# Shaping a nanobody against the phosphatase KdsC

The starting design is a 117-residue nanobody set against a mostly helical surface of the bacterial enzyme KdsC (3-deoxy-D-manno-octulosonate 8-phosphate phosphatase). All structures and outcomes here are computed predictions, not laboratory measurements.

Target sequence: MTKKLNFSDIEILVFDVDGVLTDGKIYLSENGVETKTFFAHDGAGMKLAKKSGLKVGMISARTSHAASLRAKELGVDFYIEGCKDKYKALKPLLEEFKIDVKNLFYMGDDIVDIELLKLAAISATVPNAPEYIKDCADFVTSKNGGCGAVREVCDIILKEKGLLLKFLNSL

Starting design: QVQLQESGGGLVQAGGSLRLSCKASGISVKNYLVTWYRQAPGKERELVALIAPYDLTDTVDSVKGRFTISRDNVQNTVYLEMNNLKPEDTAVYYCNALNGERDETYWGQGTQVTVSS

The predicted pose of the binder on its target:
Amino acid sequence: MTKKLNFSDIEILVFDVDGVLTDGKIYLSENGVETKTFFAHDGAGMKLAKKSGLKVGMISARTSHAASLRAKELGVDFYIEGCKDKYKALKPLLEEFKIDVKNLFYMGDDIVDIELLKLAAISATVPNAPEYIKDCADFVTSKNGGCGAVREVCDIILKEKGLLLKFLNSL
Amino acid sequence: QVQLQESGGGLVQAGGSLRLSCKASGISVKNYLVTWYRQAPGKERELVALIAPYDLTDTVDSVKGRFTISRDNVQNTVYLEMNNLKPEDTAVYYCNALNGERDETYWGQGTQVTVSS
């Protein structure tokens, strides 16, 4: 990250699932069952962000029971799956929360994410993303998807907003 | 069984330095949000500094520039380097380790720091 980013207006964090919350690998069984692995540190970061007053959401172009279970387990504010156009799917929820794209943080890693990476007030991607995706994001995490990338983002945003110290001071 | 053990406290004159250690067993500190708190007699416990799993750190304004938090993953220990100590830094210092995913939180028993004028 070579430029100063202003997180003060960020009110909602939205994360892609595959390649961001996961390592992006597809684990298919002989029965066609798709398996995903999630990283506990990423979940802890998302929970901290919610406890600190931010909205947290997950979005996926794919349909996945595993991702739905993870969303429920984490208690995210929303999970959108099976969408072909992520911004079109997200826009009604932003309106419902009375939140604009100027308050949006978005993290994604592939072509379907380009529109949101450009529209969000602040956006990030992962080291494994293609260069043309990195060119659309405001910064690239040091940790890979499914391996701490989301936790890194949550900690940065919470620190920069002063919310991490505020939350911990209430313990 | 999880334990956090603070050490390195003591009596020091104003302007002096101390290094506090929080050695953990039963957890790997690299996986936790580790925070130093302090509590002076008759006062509420206050946060001093934190270190997150990927070495993001922060300190409160009252100690910024004087205190530095760091982590040694091999020794499984978090440090608080305290420089230019003042009498108002006198307190019992506690470390805390938090994993919000599982609602795990652990506290040490504390170490006394006394700064004489």

Numbering runs sequentially along each chain, without an antibody numbering scheme.

The binder's CDR1 reaches target H41 and L168, while CDR2 lies along the helix carrying target R151, D155 and K159. Framework residues Y37, R45 and L47 hold the target's C-terminal end. In CDR3, E101 and D103 form salt bridges with target R70 and K51, respectively.

Each round makes substitutions in the reference, meaning the best binder design so far.

## Round 1: P53V

P53 in CDR2 rests against target R151. On a first look at the prediction, P53V seems to help binding. Valine keeps that contact and adds target H41, perhaps because its small, branched side chain fits between the two. The substitution is kept.

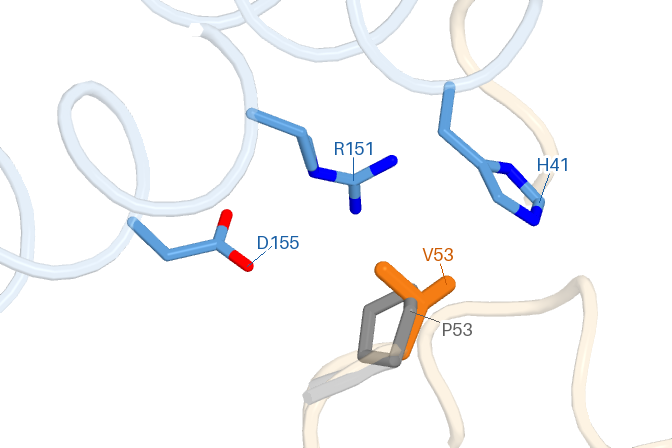
P53V beside target H41, R151 and D155, with the old side chain gray, the new one orange and target residues blue. Here and below, any dashes link polar atoms that lie close in one sampled model; the text counts only contacts that most of the models share.

## Round 2: G100L

G100 in CDR3 only grazes target A44, K47 and K51. If G100L is introduced, binding is predicted to improve. Leucine settles against target K47, L48 and K51, with a backbone hydrogen bond to K47, and binder E101 gains contact with target A40. The leucine probably fills empty space lined by L48 and the lysines' hydrocarbon stems. It carries forward.

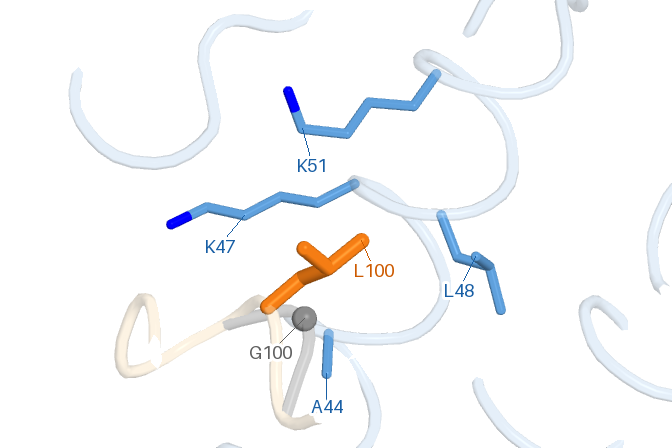
G100L with target A44, K47, L48 and K51.

## Round 3: N31D and D58E

N31 in CDR1 touches and hydrogen-bonds to target H41, while D58 in CDR2 meets target K159 and L165. The binder bearing N31D and D58E is predicted to engage more tightly than the reference.

D31 keeps only the hydrogen bond, E58 keeps the same neighbors, and binder A52 loses contact with target D155. These contacts do not explain the gain, and neither substitution can be credited alone. Both are kept.

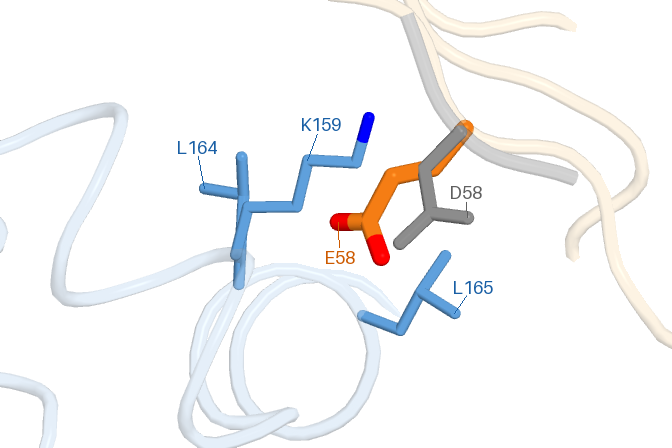
D58E with target K159, L164 and L165.

## Round 4: L56M

L56 in CDR2 lies against target D155, I156 and K159. With L56M installed, the design is expected to be a better binder. Methionine retains D155 and K159 but gives up I156, so the contacts offer no clear reason, though its flexibility may help. M56 joins the reference.

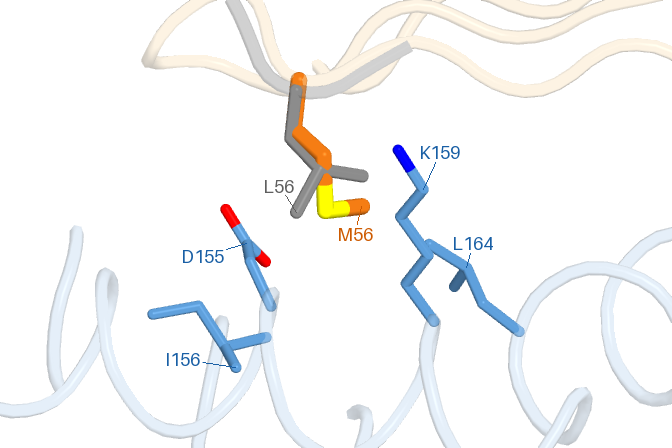
L56M with target D155, I156, K159 and L164.

## Round 5: N99S

N99 in CDR3 merely brushes target A44. The computed verdict on N99S is much looser binding. Serine finds no steady partner. Binder Y54 and L100 lose their hydrogen bonds to target H41 and K47, and binder L50 leaves target L165, although D31 gains packing against H41. Asparagine may support the loop's shape. The reference stands.

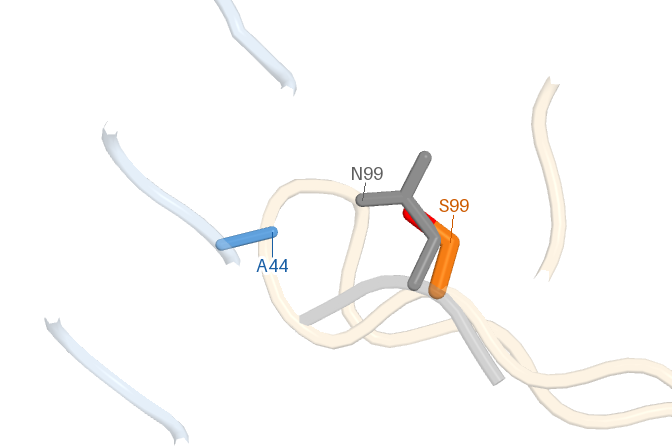
N99S beside target A44.

## Round 6: L33I and E101W

L33 in CDR1 nestles among target L48, L164 and L168. E101 in CDR3 touches target A40 and A44 and pairs with R70, close to the like-charged E73. Introduce L33I and E101W, and the prediction is a steep decline in binding.

Isoleucine hardly reaches the leucines. Tryptophan spreads onto target K47, E73 and L74 but cannot form the salt bridge, and binder Y54 and L100 lose their hydrogen bonds. Either substitution could be responsible, and both are dropped.

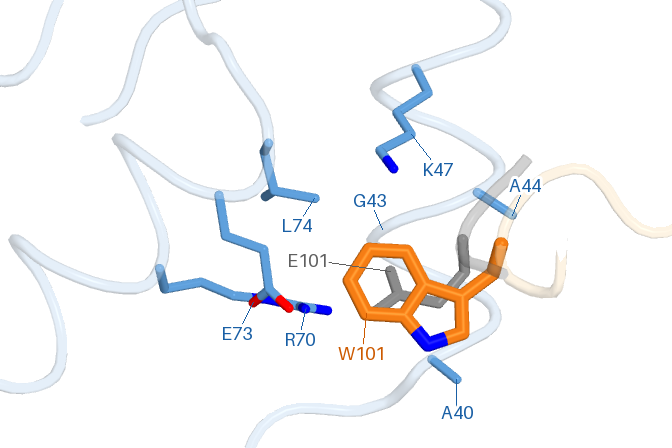
E101W with target A40, A44, K47, R70, E73 and L74.

## Round 7: D31S and V53L

Binder D31 hydrogen-bonds to target H41, and binder V53 touches both H41 and R151. In the prediction, D31S with V53L seems to hurt binding badly. Both new residues keep those partners, but binder Y54 loses its hold on H41. Crowding by leucine or the loss of aspartate's charge could be the cause. Neither is kept.

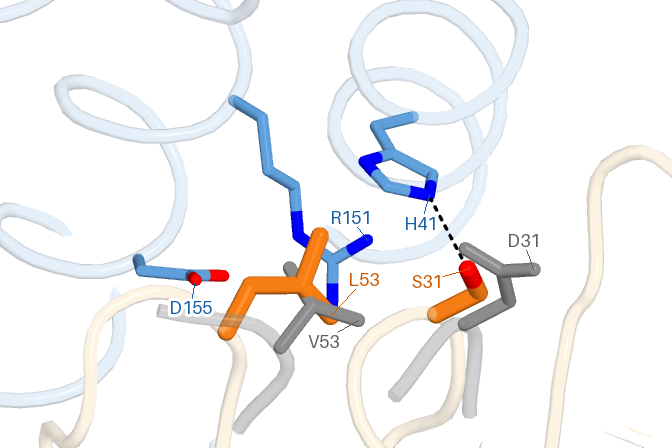
V53L and D31S with target H41, R151 and D155.

## Round 8: V53Y

Binder V53, against target H41 and R151, now changes alone. If V53Y is introduced, binding is expected to weaken sharply. Tyrosine adds target F39, but binder Y54 again loses H41, hydrogen-bonding instead to the backbone of target G148. This suggests that bulk at position 53 displaces its neighbor. Valine stays.

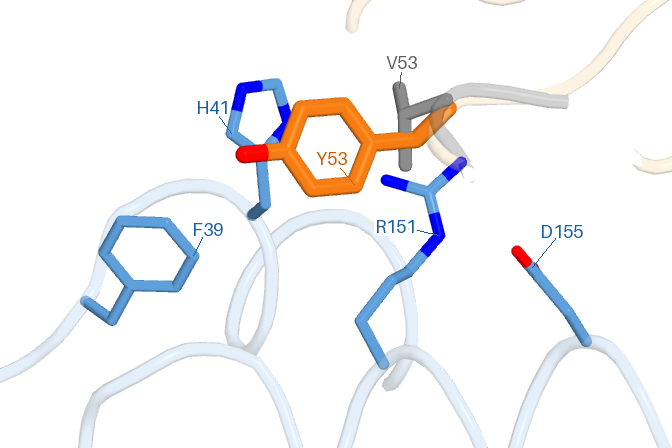
V53Y with target F39, H41, R151 and D155.

## Round 9: L33E

Binder L33 contacts the target's leucine patch of L48, L164 and L168. The binder bearing L33E is predicted to hold less tightly than the reference. Glutamate gains a salt bridge with target R151 but keeps only L48 of the patch. The charge pair probably cannot repay the lost hydrophobic contact, and L33E is discarded.

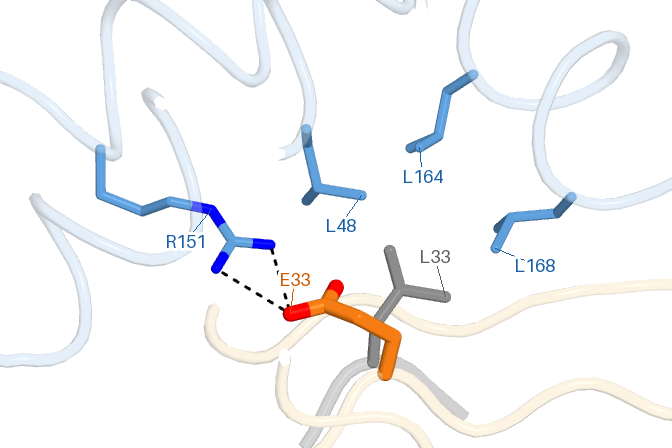
L33E with target L48, R151, L164 and L168.

## Round 10: Y54H

Y54 in CDR2 hydrogen-bonds to target H41 and also lies against K143, G148, R151 and E152. With Y54H installed, the design is modelled as a poorer binder. Histidine hydrogen-bonds to target D155 but loses H41, K143 and G148, apparently lacking tyrosine's reach. The reference is unchanged.

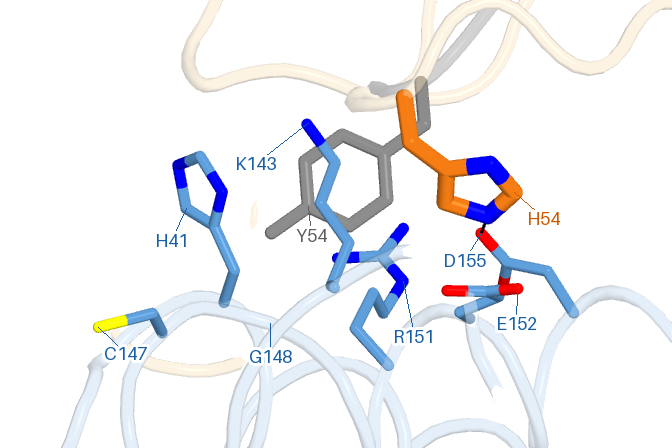
Y54H with target H41, K143, G148, R151, E152 and D155.

## Round 11: L33Y and L100W

Binder L33 sits on the leucine patch, and binder L100 against target K47, L48 and K51. For L33Y with L100W, the forecast is far looser binding.

Tyrosine hydrogen-bonds to target R151 and D155, while tryptophan reaches target F167 but loses the backbone bond to K47. Binder D31, Y37 and R45 all lose contacts too. The two large rings may shift the whole binder, though their effects cannot be separated. Both are dropped.

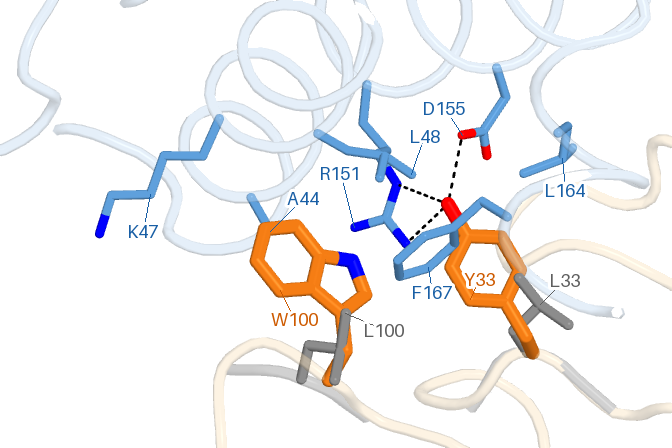
L100W and L33Y, with the old binder laid onto the new pose, near target K47, L48, R151, D155, L164 and F167.

## Round 12: L33N

Binder L33 again starts among the three target leucines. Introduce L33N, and predicted binding declines. Asparagine hydrogen-bonds to target R151 but leaves the patch entirely. As with glutamate, a polar link seems a poor trade for nonpolar packing. Leucine remains.

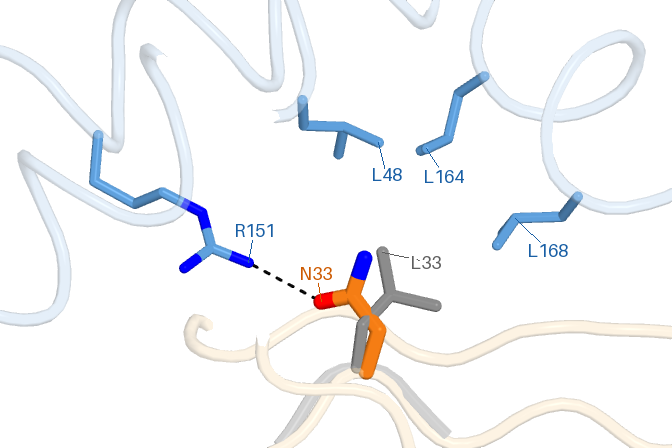
L33N with target L48, R151, L164 and L168.

## Round 13: Y54S

Binder Y54 spans target H41, K143, G148, R151 and E152. Y54S seems to hurt computed binding. Serine hydrogen-bonds to target D155 through both side chain and backbone, which apparently cannot replace the ring's broad contact. Tyrosine is retained.

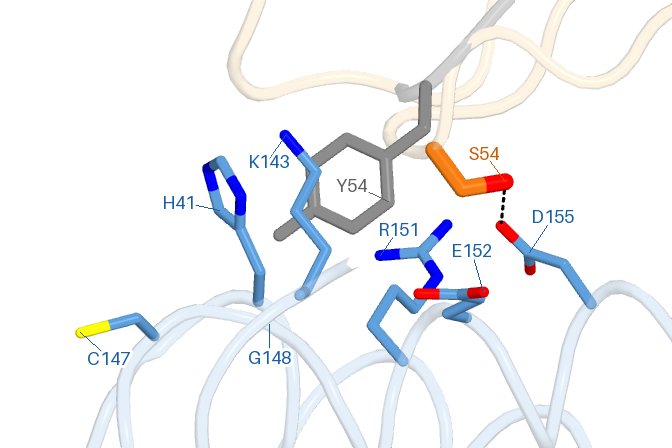
Y54S with target H41, K143, G148, R151, E152 and D155.

## Round 14: D103F

D103 in CDR3 paired with target K51 at the start, but in the reference it only skims target K47. If D103F is introduced, binding is predicted to weaken greatly. Phenylalanine rests on K51, so direct contacts do not explain the drop. A negative charge near these lysines may matter even without a steady salt bridge. Aspartate stays.

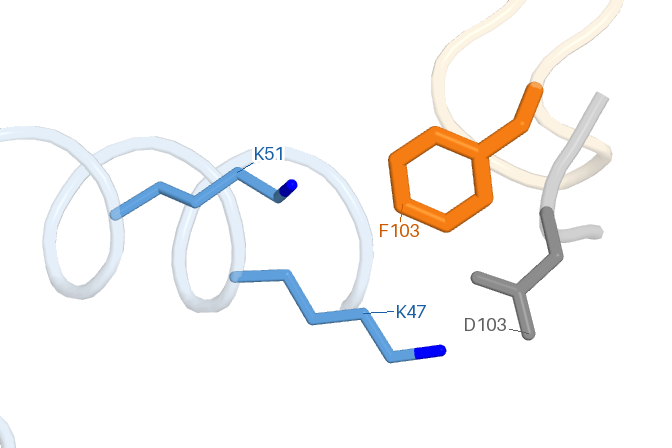
D103F with target K47 and K51.

## Round 15: M56W

Binder M56 touches target D155 and K159. The binder bearing M56W is expected to engage less tightly than the reference. Tryptophan adds target L158 and L164, but K159 loses its hydrogen bond to the backbone of binder T57 and its contact with binder E58. The ring probably disturbs its neighbors, and it is not kept.

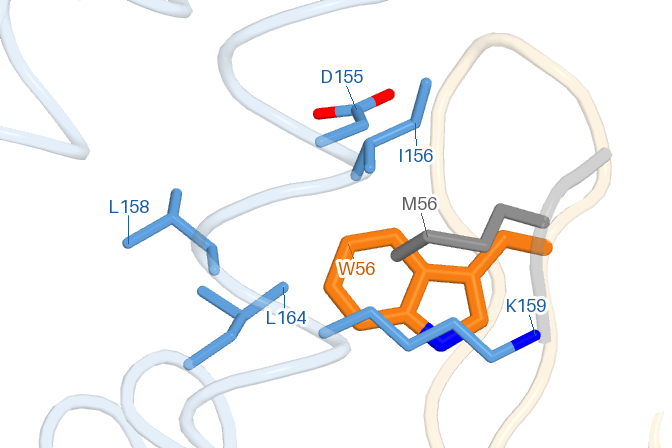
M56W with target D155, I156, L158, K159 and L164.

## Round 16: Y54V and E101Q

Binder Y54 hydrogen-bonds to target H41, and binder E101 pairs with target R70. With Y54V and E101Q installed, the design is predicted to be a much poorer binder.

Valine touches target R151, E152 and D155 but misses H41. Glutamine reduces the salt bridge to a hydrogen bond, and binder L100 loses its backbone bond to target K47. Both substitutions may contribute, and neither carries forward.

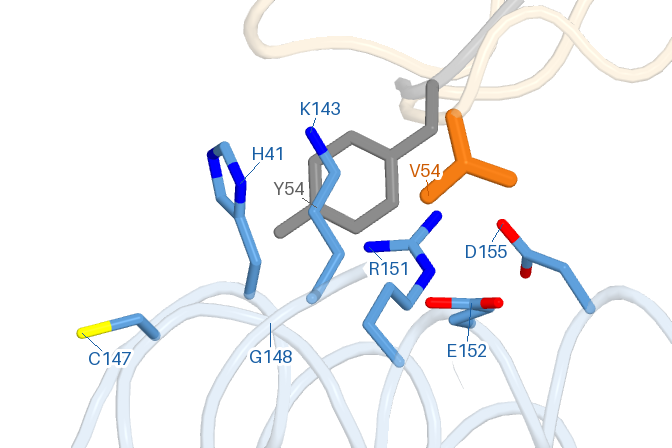
Y54V with target H41, K143, G148, R151, E152 and D155.

## Round 17: L100R

Binder L100 lies against target K47, L48 and K51. The computed outcome for L100R is far looser binding. Arginine loses that packing and the backbone hydrogen bond, resting instead on target A44 with its charge near K51. Repulsion probably compounds the lost fit. The reference stands.

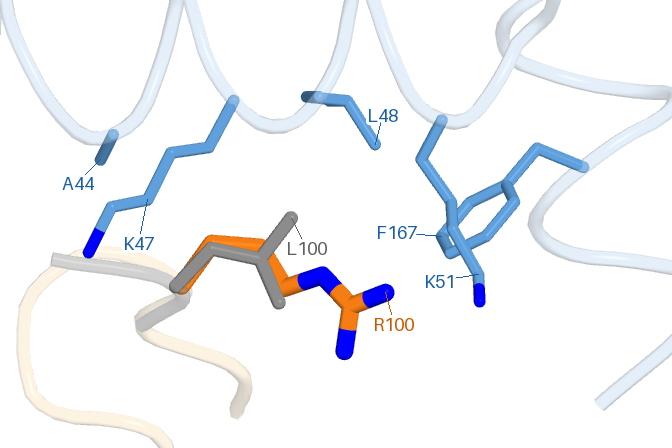
L100R with target A44, K47, L48, K51 and F167.

## The final design

The best design comes from round 4 and combines N31D, P53V, L56M, D58E and G100L. It is predicted to bind far better than the starting design, with a confidently modelled interface.

Final sequence: QVQLQESGGGLVQAGGSLRLSCKASGISVKDYLVTWYRQAPGKERELVALIAVYDMTETVDSVKGRFTISRDNVQNTVYLEMNNLKPEDTAVYYCNALNLERDETYWGQGTQVTVSS

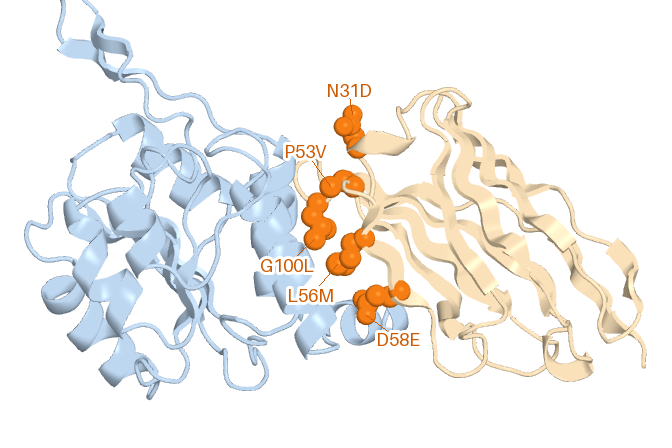
The final complex, with the target pale blue, the binder pale orange and side chains that differ from the start as orange spheres.

## What this target wants

The predictions favor leucines at binder positions 33 and 100, one on the target's leucine patch and the other between its lysine stems. In CDR2, they favor compact valine at 53, tyrosine at 54 reaching target H41, and flexible methionine at 56.

Acidic residues appear useful at binder 103, near the target's lysines, and at 101, opposite target R70. However, E101 changes only in paired substitutions, as do positions 31 and 58, so the evidence there is less direct. Binder Y37, R45, L47 and L50 hold the target's C-terminal region, but no alternatives are tested.

The predictions argue against extra bulk at 53 or 56, polar residues at 33, shorter side chains at 54, positive charge at 100 and serine in place of N99. A new contact seems worth little here when it displaces the packing and hydrogen bonds already in place.